Designing an antibody against a helix-turn-helix regulator

A single lysine on a target loop, ringed by acidic side chains from the antibody, is the most distinctive residue of this site. The target is a helix-turn-helix transcriptional regulator from Burkholderiales, possibly just one domain of it, and the binder is an antibody Fv. Every structure and binding outcome here comes from a model rather than a measurement.

Target sequence: MAGQPREALIKRQQLQELTQLGNTSIYDKLNPKSSYYDPSFPQRIYLSSRAVRWRLGDVLDWIESRPRLRDAVKGGVVQ

Starting antibody: VH: QVQLVQSGAEVKKPGASVKVSCETSGYTFDDYGISWVRQAPGHGLEWMGWIDPEDGDTNYAQKLQGRVTMTTDTSTSTAYMELRSLRSDDTAVYYCARLQEILQVADYWGQGTLVTVSS VL: DIQMTQSPSSVSASVGDRVTITCRASQGIGTDLAWFQHKPGKAPKLLIYAADTLESGVPSRFSGSGSGTDFTLTISSLQPEDFATYYCQQTYSSPYTFGQGTRLEIK

In silico complex, binder last:
Amino acid sequence: MAGQPREALIKRQQLQELTQLGNTSIYDKLNPKSSYYDPSFPQRIYLSSRAVRWRLGDVLDWIESRPRLRDAVKGGVVQ
Amino acid sequence: QVQLVQSGAEVKKPGASVKVSCETSGYTFDDYGISWVRQAPGHGLEWMGWIDPEDGDTNYAQKLQGRVTMTTDTSTSTAYMELRSLRSDDTAVYYCARLQEILQVADYWGQGTLVTVSS
Amino acid sequence: DIQMTQSPSSVSASVGDRVTITCRASQGIGTDLAWFQHKPGKAPKLLIYAADTLESGVPSRFSGSGSGTDFTLTISSLQPEDFATYYCQQTYSSPYTFGQGTRLEIK
């Protein structure tokens, strides 16, 4: 019962817990019309037209890929 | 247009149960959560809990745990809130509201249902 | 649970006045804050979400600001129809708690 597999599909609440983002931050990262839109943020997966999830592996990979201060000094793109 | 229409006022005795319905229209029912909020006379708004219609997942206010059950019927796009073992301090107007998928903001509300519990 | 504390509990003001209502969260909530207007006999009405974003159809005299723990709702020029009770609500984590309310009376 350690961790969930990377292929697990998680809901918004677990996404928030893993990323430590507020709901507004998540909303803006997913919204192409927002100035805070983040195209690298894990996209929703539709199990049906109504059931929306995130792949746990994509969320974990996104967390690992967050830029660090060293990257910002090199002029890297912060996402 | 999005509408939430609630069942009519109820008068109950202490110890009874009440079940309030919230019929939705104008959007895809399973795409949004439903929260329940109440206001007792002379008091502020009190969050009661929410239900995810997609899978029936619920989260209840701790003080109501064990007395409240929230359910949905996707075939009729209707949410229900049942409160059991009623007490006089459960007298309130009960509201249902739609929660935006990500923001969890209550953007559309039902008209309210007065439940009066009198000894 | 995140507690939301509003101030003042009530305020009396005249038409045309600028009114500011504050809301403090017991822990950081980013900008996950909504403001509601509630009039007797009606459902609550969403005014502002995400701390500062005006809901569609809400008059521009309403504005919100803040992040973290301290938030404000401002009515820049009070109108007779603005008498109501105003509530903040955090939308950061369940339970999504409300402030205790601020009653605005128009003189």

Numbering runs sequentially along each chain, not by an antibody scheme. Antibody residues are marked heavy or light, and unmarked residues belong to the target.

That lysine is Lys11, which forms salt bridges with heavy Asp52, Asp55 and Asp57 in CDR-H2. CDR-H3 rests against the helical residues Arg12, Thr24, Ile26 and Tyr27, while the light chain hydrogen-bonds around Asn23 and Thr24. Each candidate is compared with the parent sequence, the best design up to that point.

We begin with heavy D55E and heavy E101N. Heavy Asp55 pairs with Lys11, and heavy Glu101 in CDR-H3 grazes Arg12, Arg44 and Val52. Introduced together, these mutations are a predicted setback for binding, so the parent stays. Heavy Asn101 gains a backbone hydrogen bond to Arg12, but heavy Glu55 turns to Arg53. Heavy Asp52 also loses Lys11, and heavy Glu54 trades Arg53 for Ser48. The longer acid may disturb a closely fitted charge network.

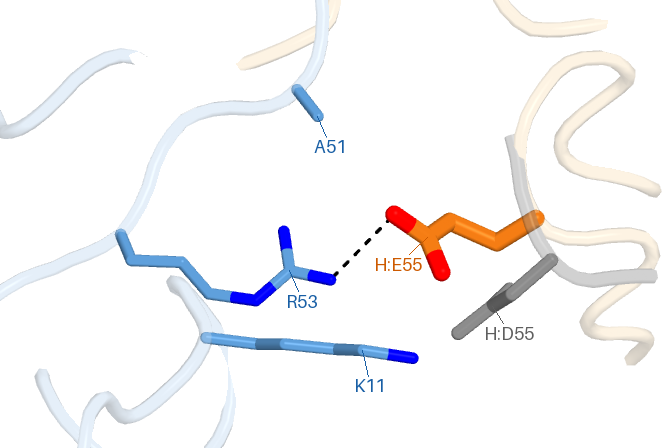
Heavy D55E near Lys11, Ala51 and Arg53, with the old side chain gray, the new one orange and target residues blue. Each close-up shows one of several predicted models, with close polar atoms joined by dashes; the description keeps to bonds found in a majority of the models.

The next candidate combines heavy D52Y, L103D and Q104L. Heavy Asp52 binds Lys11, while in CDR-H3 heavy Leu103 lies against Thr24 and Tyr27 and heavy Gln104 against Arg12. The computed outcome is a greatly destabilized complex, and the candidate is dropped. No reliable pose emerges. Removing a salt bridge and pressing a charge against an aromatic ring could each be costly.

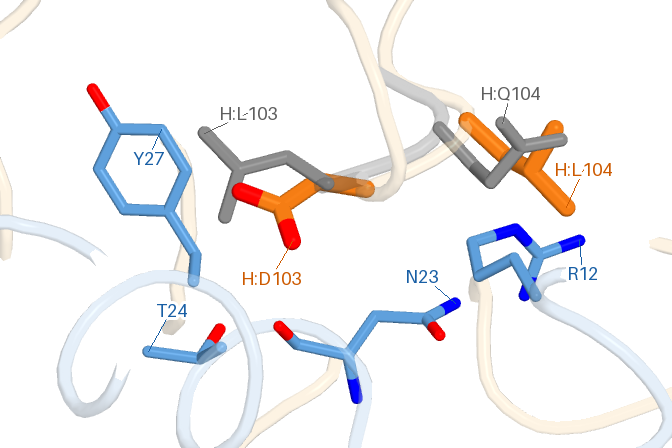
Heavy L103D and Q104L laid onto the parent's pose, near Arg12, Thr24 and Tyr27.

Now take heavy D55E, heavy Q104M and light D32Y. The heavy positions contact Lys11 and Arg12, respectively. Light Asp32 in CDR-L1 sits against Gly22 and Asn23, hydrogen-bonding to the backbone of Asn23 and Thr24 and to the Thr24 side chain. Next to the parent, this variant is predicted to bind far worse and is set aside. Its placement is uncertain. A carboxylate suits the exposed backbone amides at the start of a helix, a role a bulky tyrosine probably cannot fill.

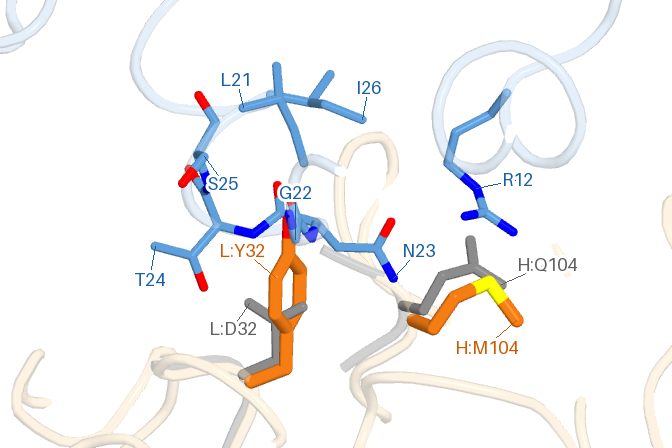
Light D32Y and heavy Q104M laid onto the parent's pose, near Arg12, Gly22, Asn23 and Thr24.

Heavy D57R and light Y96F alter another partner of Lys11 and a CDR-L3 tyrosine that hydrogen-bonds to Arg12. The pair is a large modelled setback for binding and is not kept. The model cannot settle on a pose. Arginine would bring positive charge beside the lysine, and phenylalanine lacks the hydroxyl, so either may contribute.

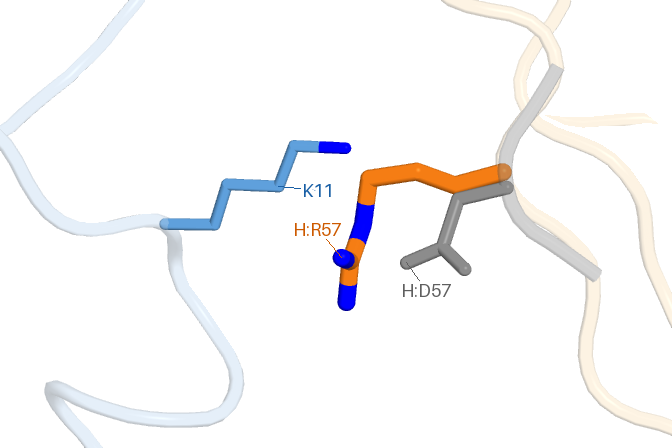
Heavy D57R laid onto the parent's pose, beside Lys11.

Heavy E101Q, I102Y and Q104W all fall in CDR-H3. Heavy Glu101 makes only glancing contacts, heavy Ile102 nestles against Arg12, Ile26, Tyr27 and Trp54, and heavy Gln104 leans on Arg12. The prediction is a strongly destabilized complex, and the parent stands. There is no trustworthy pose to inspect, but two large rings might overcrowd this loop.

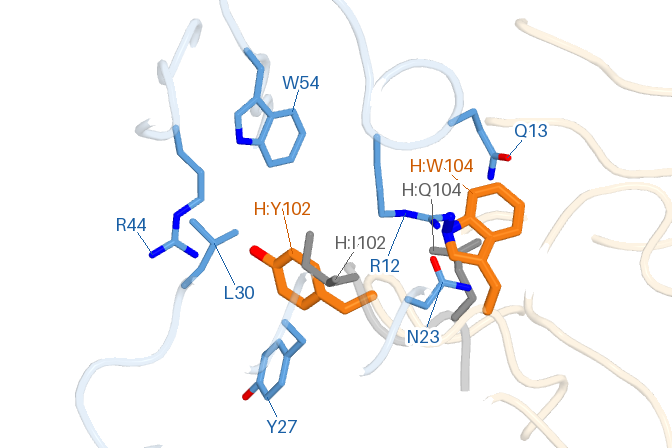
Heavy I102Y and Q104W near Arg12, Tyr27, Arg44 and Trp54.

Consider heavy G33D with light T31R and Y92H. Heavy Gly33 in CDR-H1 has no lasting contact, and light Thr31 in CDR-L1 brushes Thr24. Light Tyr92 in CDR-L3 touches Gly22 and makes a backbone hydrogen bond with Gln16. This variant is predicted to bind better and becomes the parent sequence. Light Arg31 lies along Thr24, makes a backbone hydrogen bond with it, and forms a salt bridge with Asp28. Light His92 keeps the Gln16 bond, heavy Asp33 stays unengaged, and heavy Trp50 now meets Gln13. Arginine reaching an acidic partner is a plausible explanation, although its effect is not isolated.

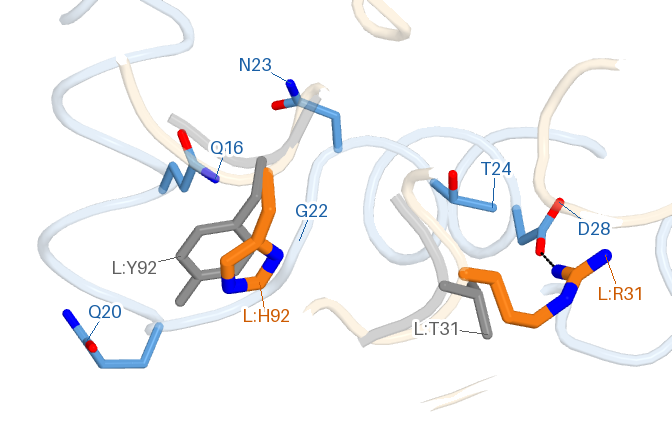
Light Y92H and T31R near Gln16, Gly22, Thr24 and Asp28.

Heavy A106P in CDR-H3 and light T53K in CDR-L2 replace residues with no steady hold on the target. In the model they are a neutral change for binding, and neither is retained here. The proline makes no lasting contact and the lysine only skims Asp28, suggesting that a nearby opposite charge is not enough by itself.

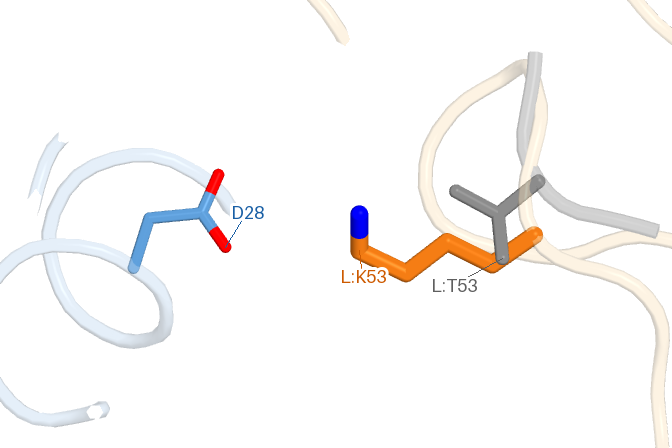
Light T53K beside Asp28.

Heavy I102V and light D32N shorten the side chain against Arg12, Ile26 and Tyr27 and neutralize the one bonded to Asn23 and Thr24. The computed complex is greatly destabilized, so both are discarded. No dependable pose is found. Conservative as these mutations look, at least one position seems to need its exact size or charge.

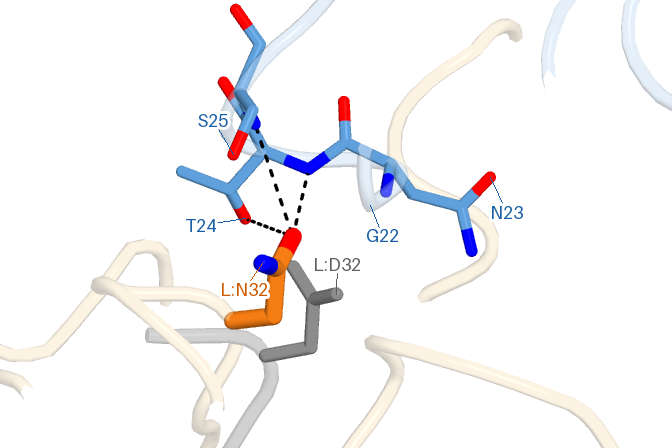
Light D32N near Gly22, Asn23, Thr24 and Ser25.

Next come heavy D30T, heavy E54D and light E55Q. Heavy Asp30 in CDR-H1 now just grazes Arg50, heavy Glu54 touches Ala51 and pairs with Arg53, and light Glu55 in CDR-L2 has no regular partner. The variant is expected to bind about as well as the parent, which remains in place. Heavy Asp54 loses Ala51 but keeps the salt bridge, and the other two make no steady contact. Arg53 apparently accepts either acid.

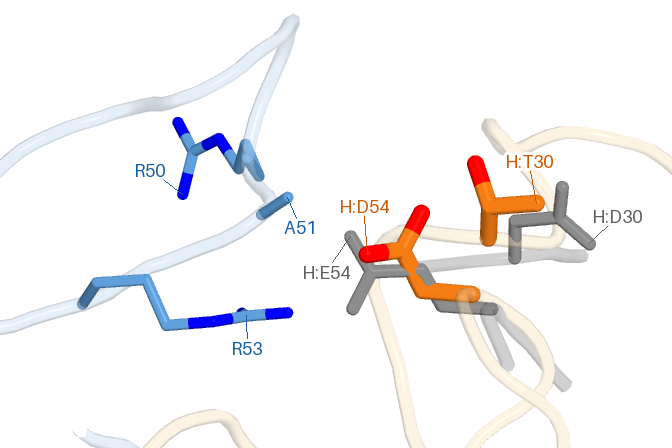
Heavy E54D and D30T near Arg50, Ala51 and Arg53.

Heavy D55T, heavy L103W and light R31D change a Lys11 partner, the leucine on Thr24 and Tyr27, and the arginine paired with Asp28. Together they are a large predicted setback for binding and are rejected. The pose is unresolved. Two salt bridges are no longer possible, an acid would face Asp28, and tryptophan may be too large.

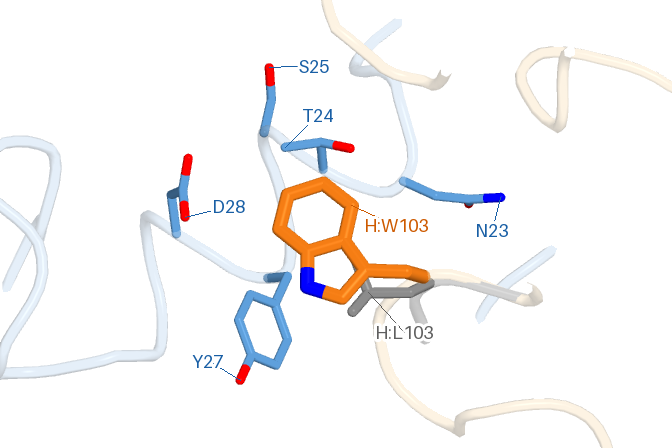
Heavy L103W laid onto the parent's pose, near Thr24, Tyr27 and Asp28.

Another candidate carries heavy D52E with light R31F and Y96V. Heavy Asp52 holds Lys11, light Arg31 holds Thr24 and Asp28, and light Tyr96 now lightly touches Arg12 and Asn23. The modelled complex is much less stable, and the parent is unchanged. Without a credible pose, we can only suspect the missing arginine charge or the longer acid beside Lys11.

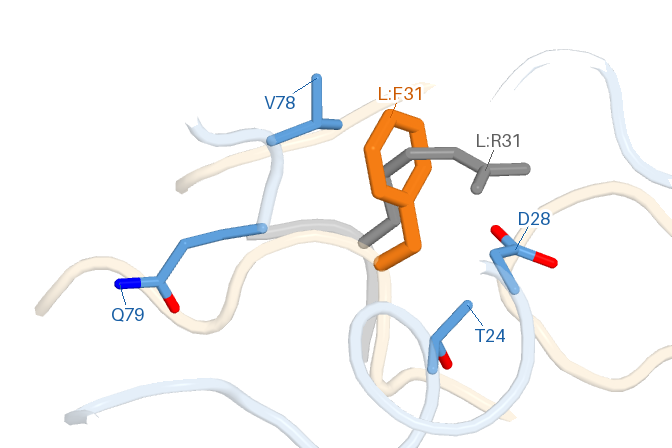
Light R31F near Thr24 and Asp28.

Heavy D30Y, I102H and Q104W replace a marginal contact with Arg50, the isoleucine on Arg12, Ile26 and Tyr27, and the glutamine on Arg12. This variant is predicted to bind far worse and goes no further. Heavy Tyr30 finds no stable partner, although heavy Asp31 pairs with Arg50. Heavy Trp104 still meets Arg12, but heavy His102 retains only Tyr27. A polar ring probably fits this patch less well than a branched hydrocarbon.

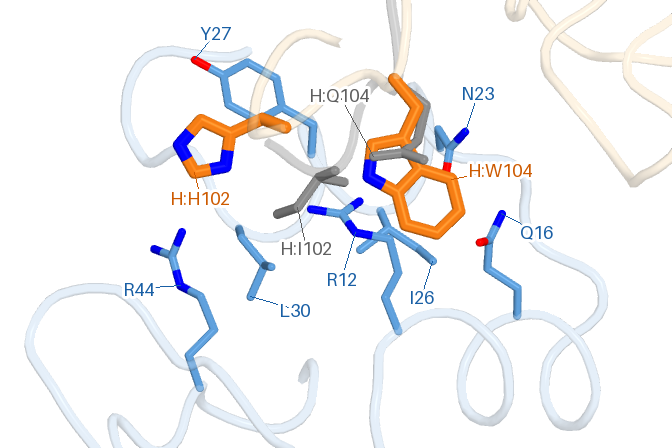
Heavy I102H and Q104W near Arg12, Ile26 and Tyr27.

Heavy E101D is now paired with heavy A106P. The glutamate brushes Tyr27, Arg44 and Val52, and the alanine has no steady contact. These mutations are a predicted improvement for binding, and both enter the parent sequence. Heavy Asp101 forms a salt bridge with Arg44, while the proline remains unengaged and heavy Trp50 loses Gln13. The shorter acid probably places its charge better. The proline's earlier appearance in a neutral candidate supports that reading without proving it.

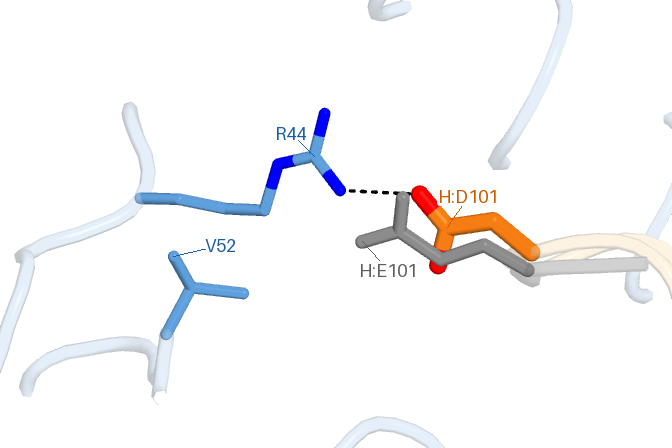
Heavy E101D beside Arg44 and Val52.

Turn to heavy D107E in CDR-H3, with light T91V and S94D in CDR-L3. Only light Thr91 has a steady contact, a backbone hydrogen bond with Asn23. The computed outcome is a stabilized complex, and all three are carried forward. Light Val91 keeps that bond, and neither new acid engages the target. Elsewhere, heavy Asp30 settles against Arg50 and heavy Trp50 regains Gln13, while heavy Ile102 leaves Arg12. The contacts give no clear reason for the gain.

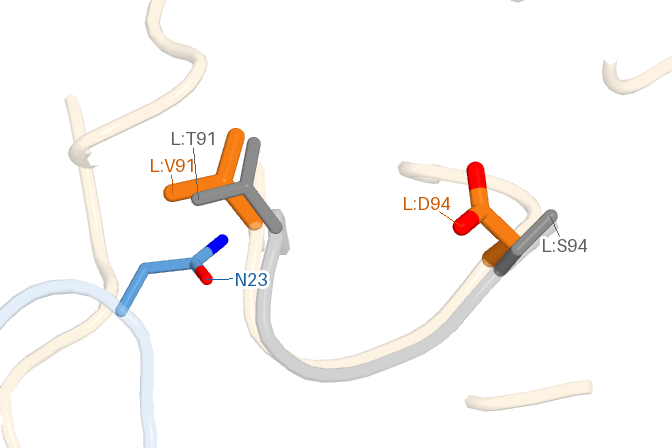
Light T91V and S94D, with Asn23 drawn.

Heavy D30Y, heavy D31E and light D32Y replace what is now a salt bridge to Arg50, a faint contact with that same arginine, and the hydrogen bonds to Asn23 and Thr24. Against the parent, predicted binding is far worse, so the candidate is abandoned. It has no convincing pose, like both earlier candidates that alter light Asp32, though the lost Arg50 pairing may also matter.

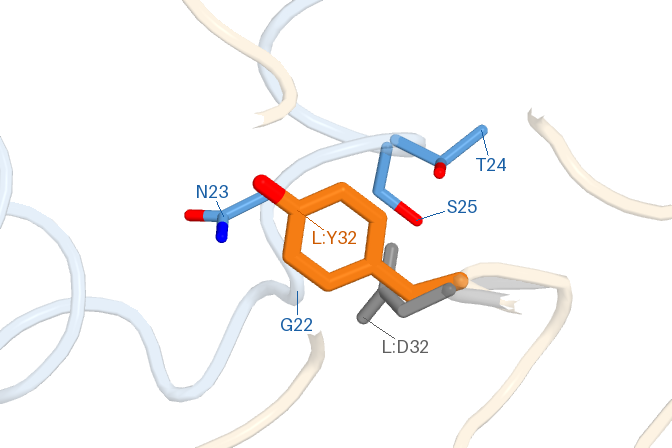
Light D32Y laid onto the parent's pose, near Gly22, Asn23 and Thr24.

Heavy Q100M and Q104G change one CDR-H3 glutamine that currently has no steady contact and another that rests on Arg12. They are a modelled setback for binding and are not adopted. Neither new residue holds the target, although heavy Ile102 returns to Arg12 and adds a backbone hydrogen bond. Glycine may cost packing and loosen the loop.

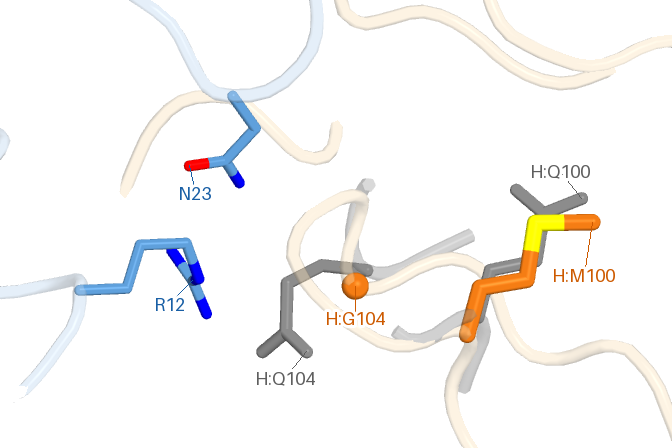
Heavy Q104G and Q100M near Arg12 and Asn23.

Heavy I102D joins light V91A and Y96Q. The isoleucine sits against Ile26, Tyr27 and Arg44, the valine makes its backbone bond with Asn23, and the tyrosine skims Arg12 and Asn23. The prediction is a greatly destabilized complex, and the parent is kept. Light Ala91 preserves the bond, but light Gln96 has no steady contact. Heavy Asp102 pairs with Arg12 and Arg44 and still touches Tyr27, yet loses Ile26. Heavy Asp101 shifts from Arg44 to Arg50, which heavy Asp30 releases. The new salt bridges seemingly fail to repay the lost nonpolar contact and rearranged pairings.

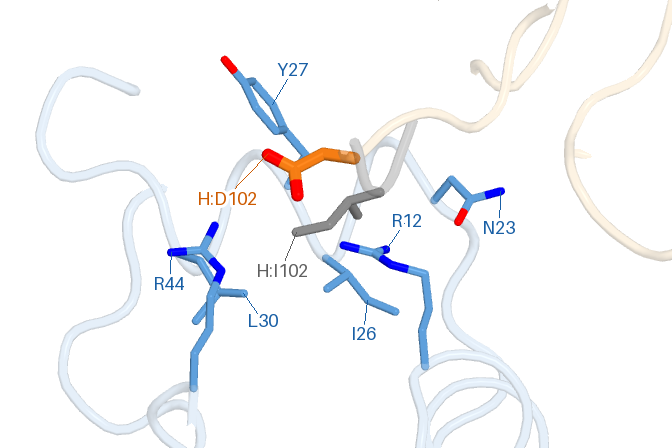
Heavy I102D near Arg12, Ile26, Tyr27 and Arg44.

The best design overall carries heavy G33D, E101D, A106P and D107E, and light T31R, T91V, Y92H and S94D. It is predicted to bind far better than the starting antibody, with a confidently modelled interface.

Final antibody: VH: QVQLVQSGAEVKKPGASVKVSCETSGYTFDDYDISWVRQAPGHGLEWMGWIDPEDGDTNYAQKLQGRVTMTTDTSTSTAYMELRSLRSDDTAVYYCARLQDILQVPEYWGQGTLVTVSS VL: DIQMTQSPSSVSASVGDRVTITCRASQGIGRDLAWFQHKPGKAPKLLIYAADTLESGVPSRFSGSGSGTDFTLTISSLQPEDFATYYCQQVHSDPYTFGQGTRLEIK

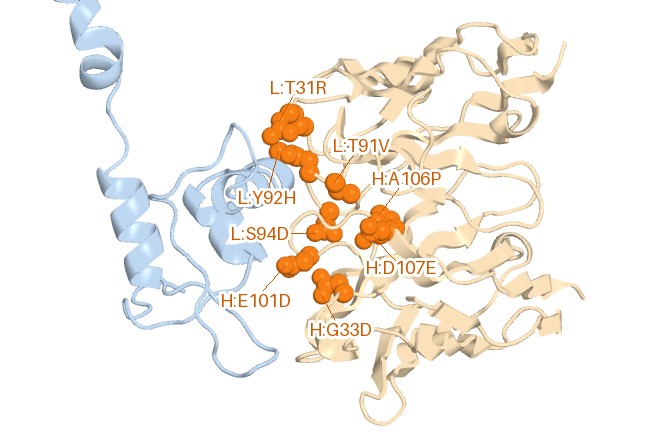
The whole final complex, with the target pale blue, the antibody pale orange and side chains that differ from the start as orange spheres.

Because mutations always come in groups, lessons about single positions remain inferences. The predictions favor acids facing the target's basic loops: aspartates at heavy 52, 55 and 57 around Lys11, either acid at heavy 54 for Arg53, and aspartate at heavy 101 for Arg44. Heavy Asp30 adds a pairing with Arg50 but looks less essential. At the helices, they favor heavy Ile102 and Leu103 against Thr24, Ile26 and Tyr27, heavy Gln104 against Arg12, light Asp32 bonded to Asn23 and Thr24, and light Arg31 reaching Asp28. They argue against lengthening or removing the acids around Lys11, replacing light Asp32, Arg31 or Tyr96, and putting rings or charges at heavy 102 and 103.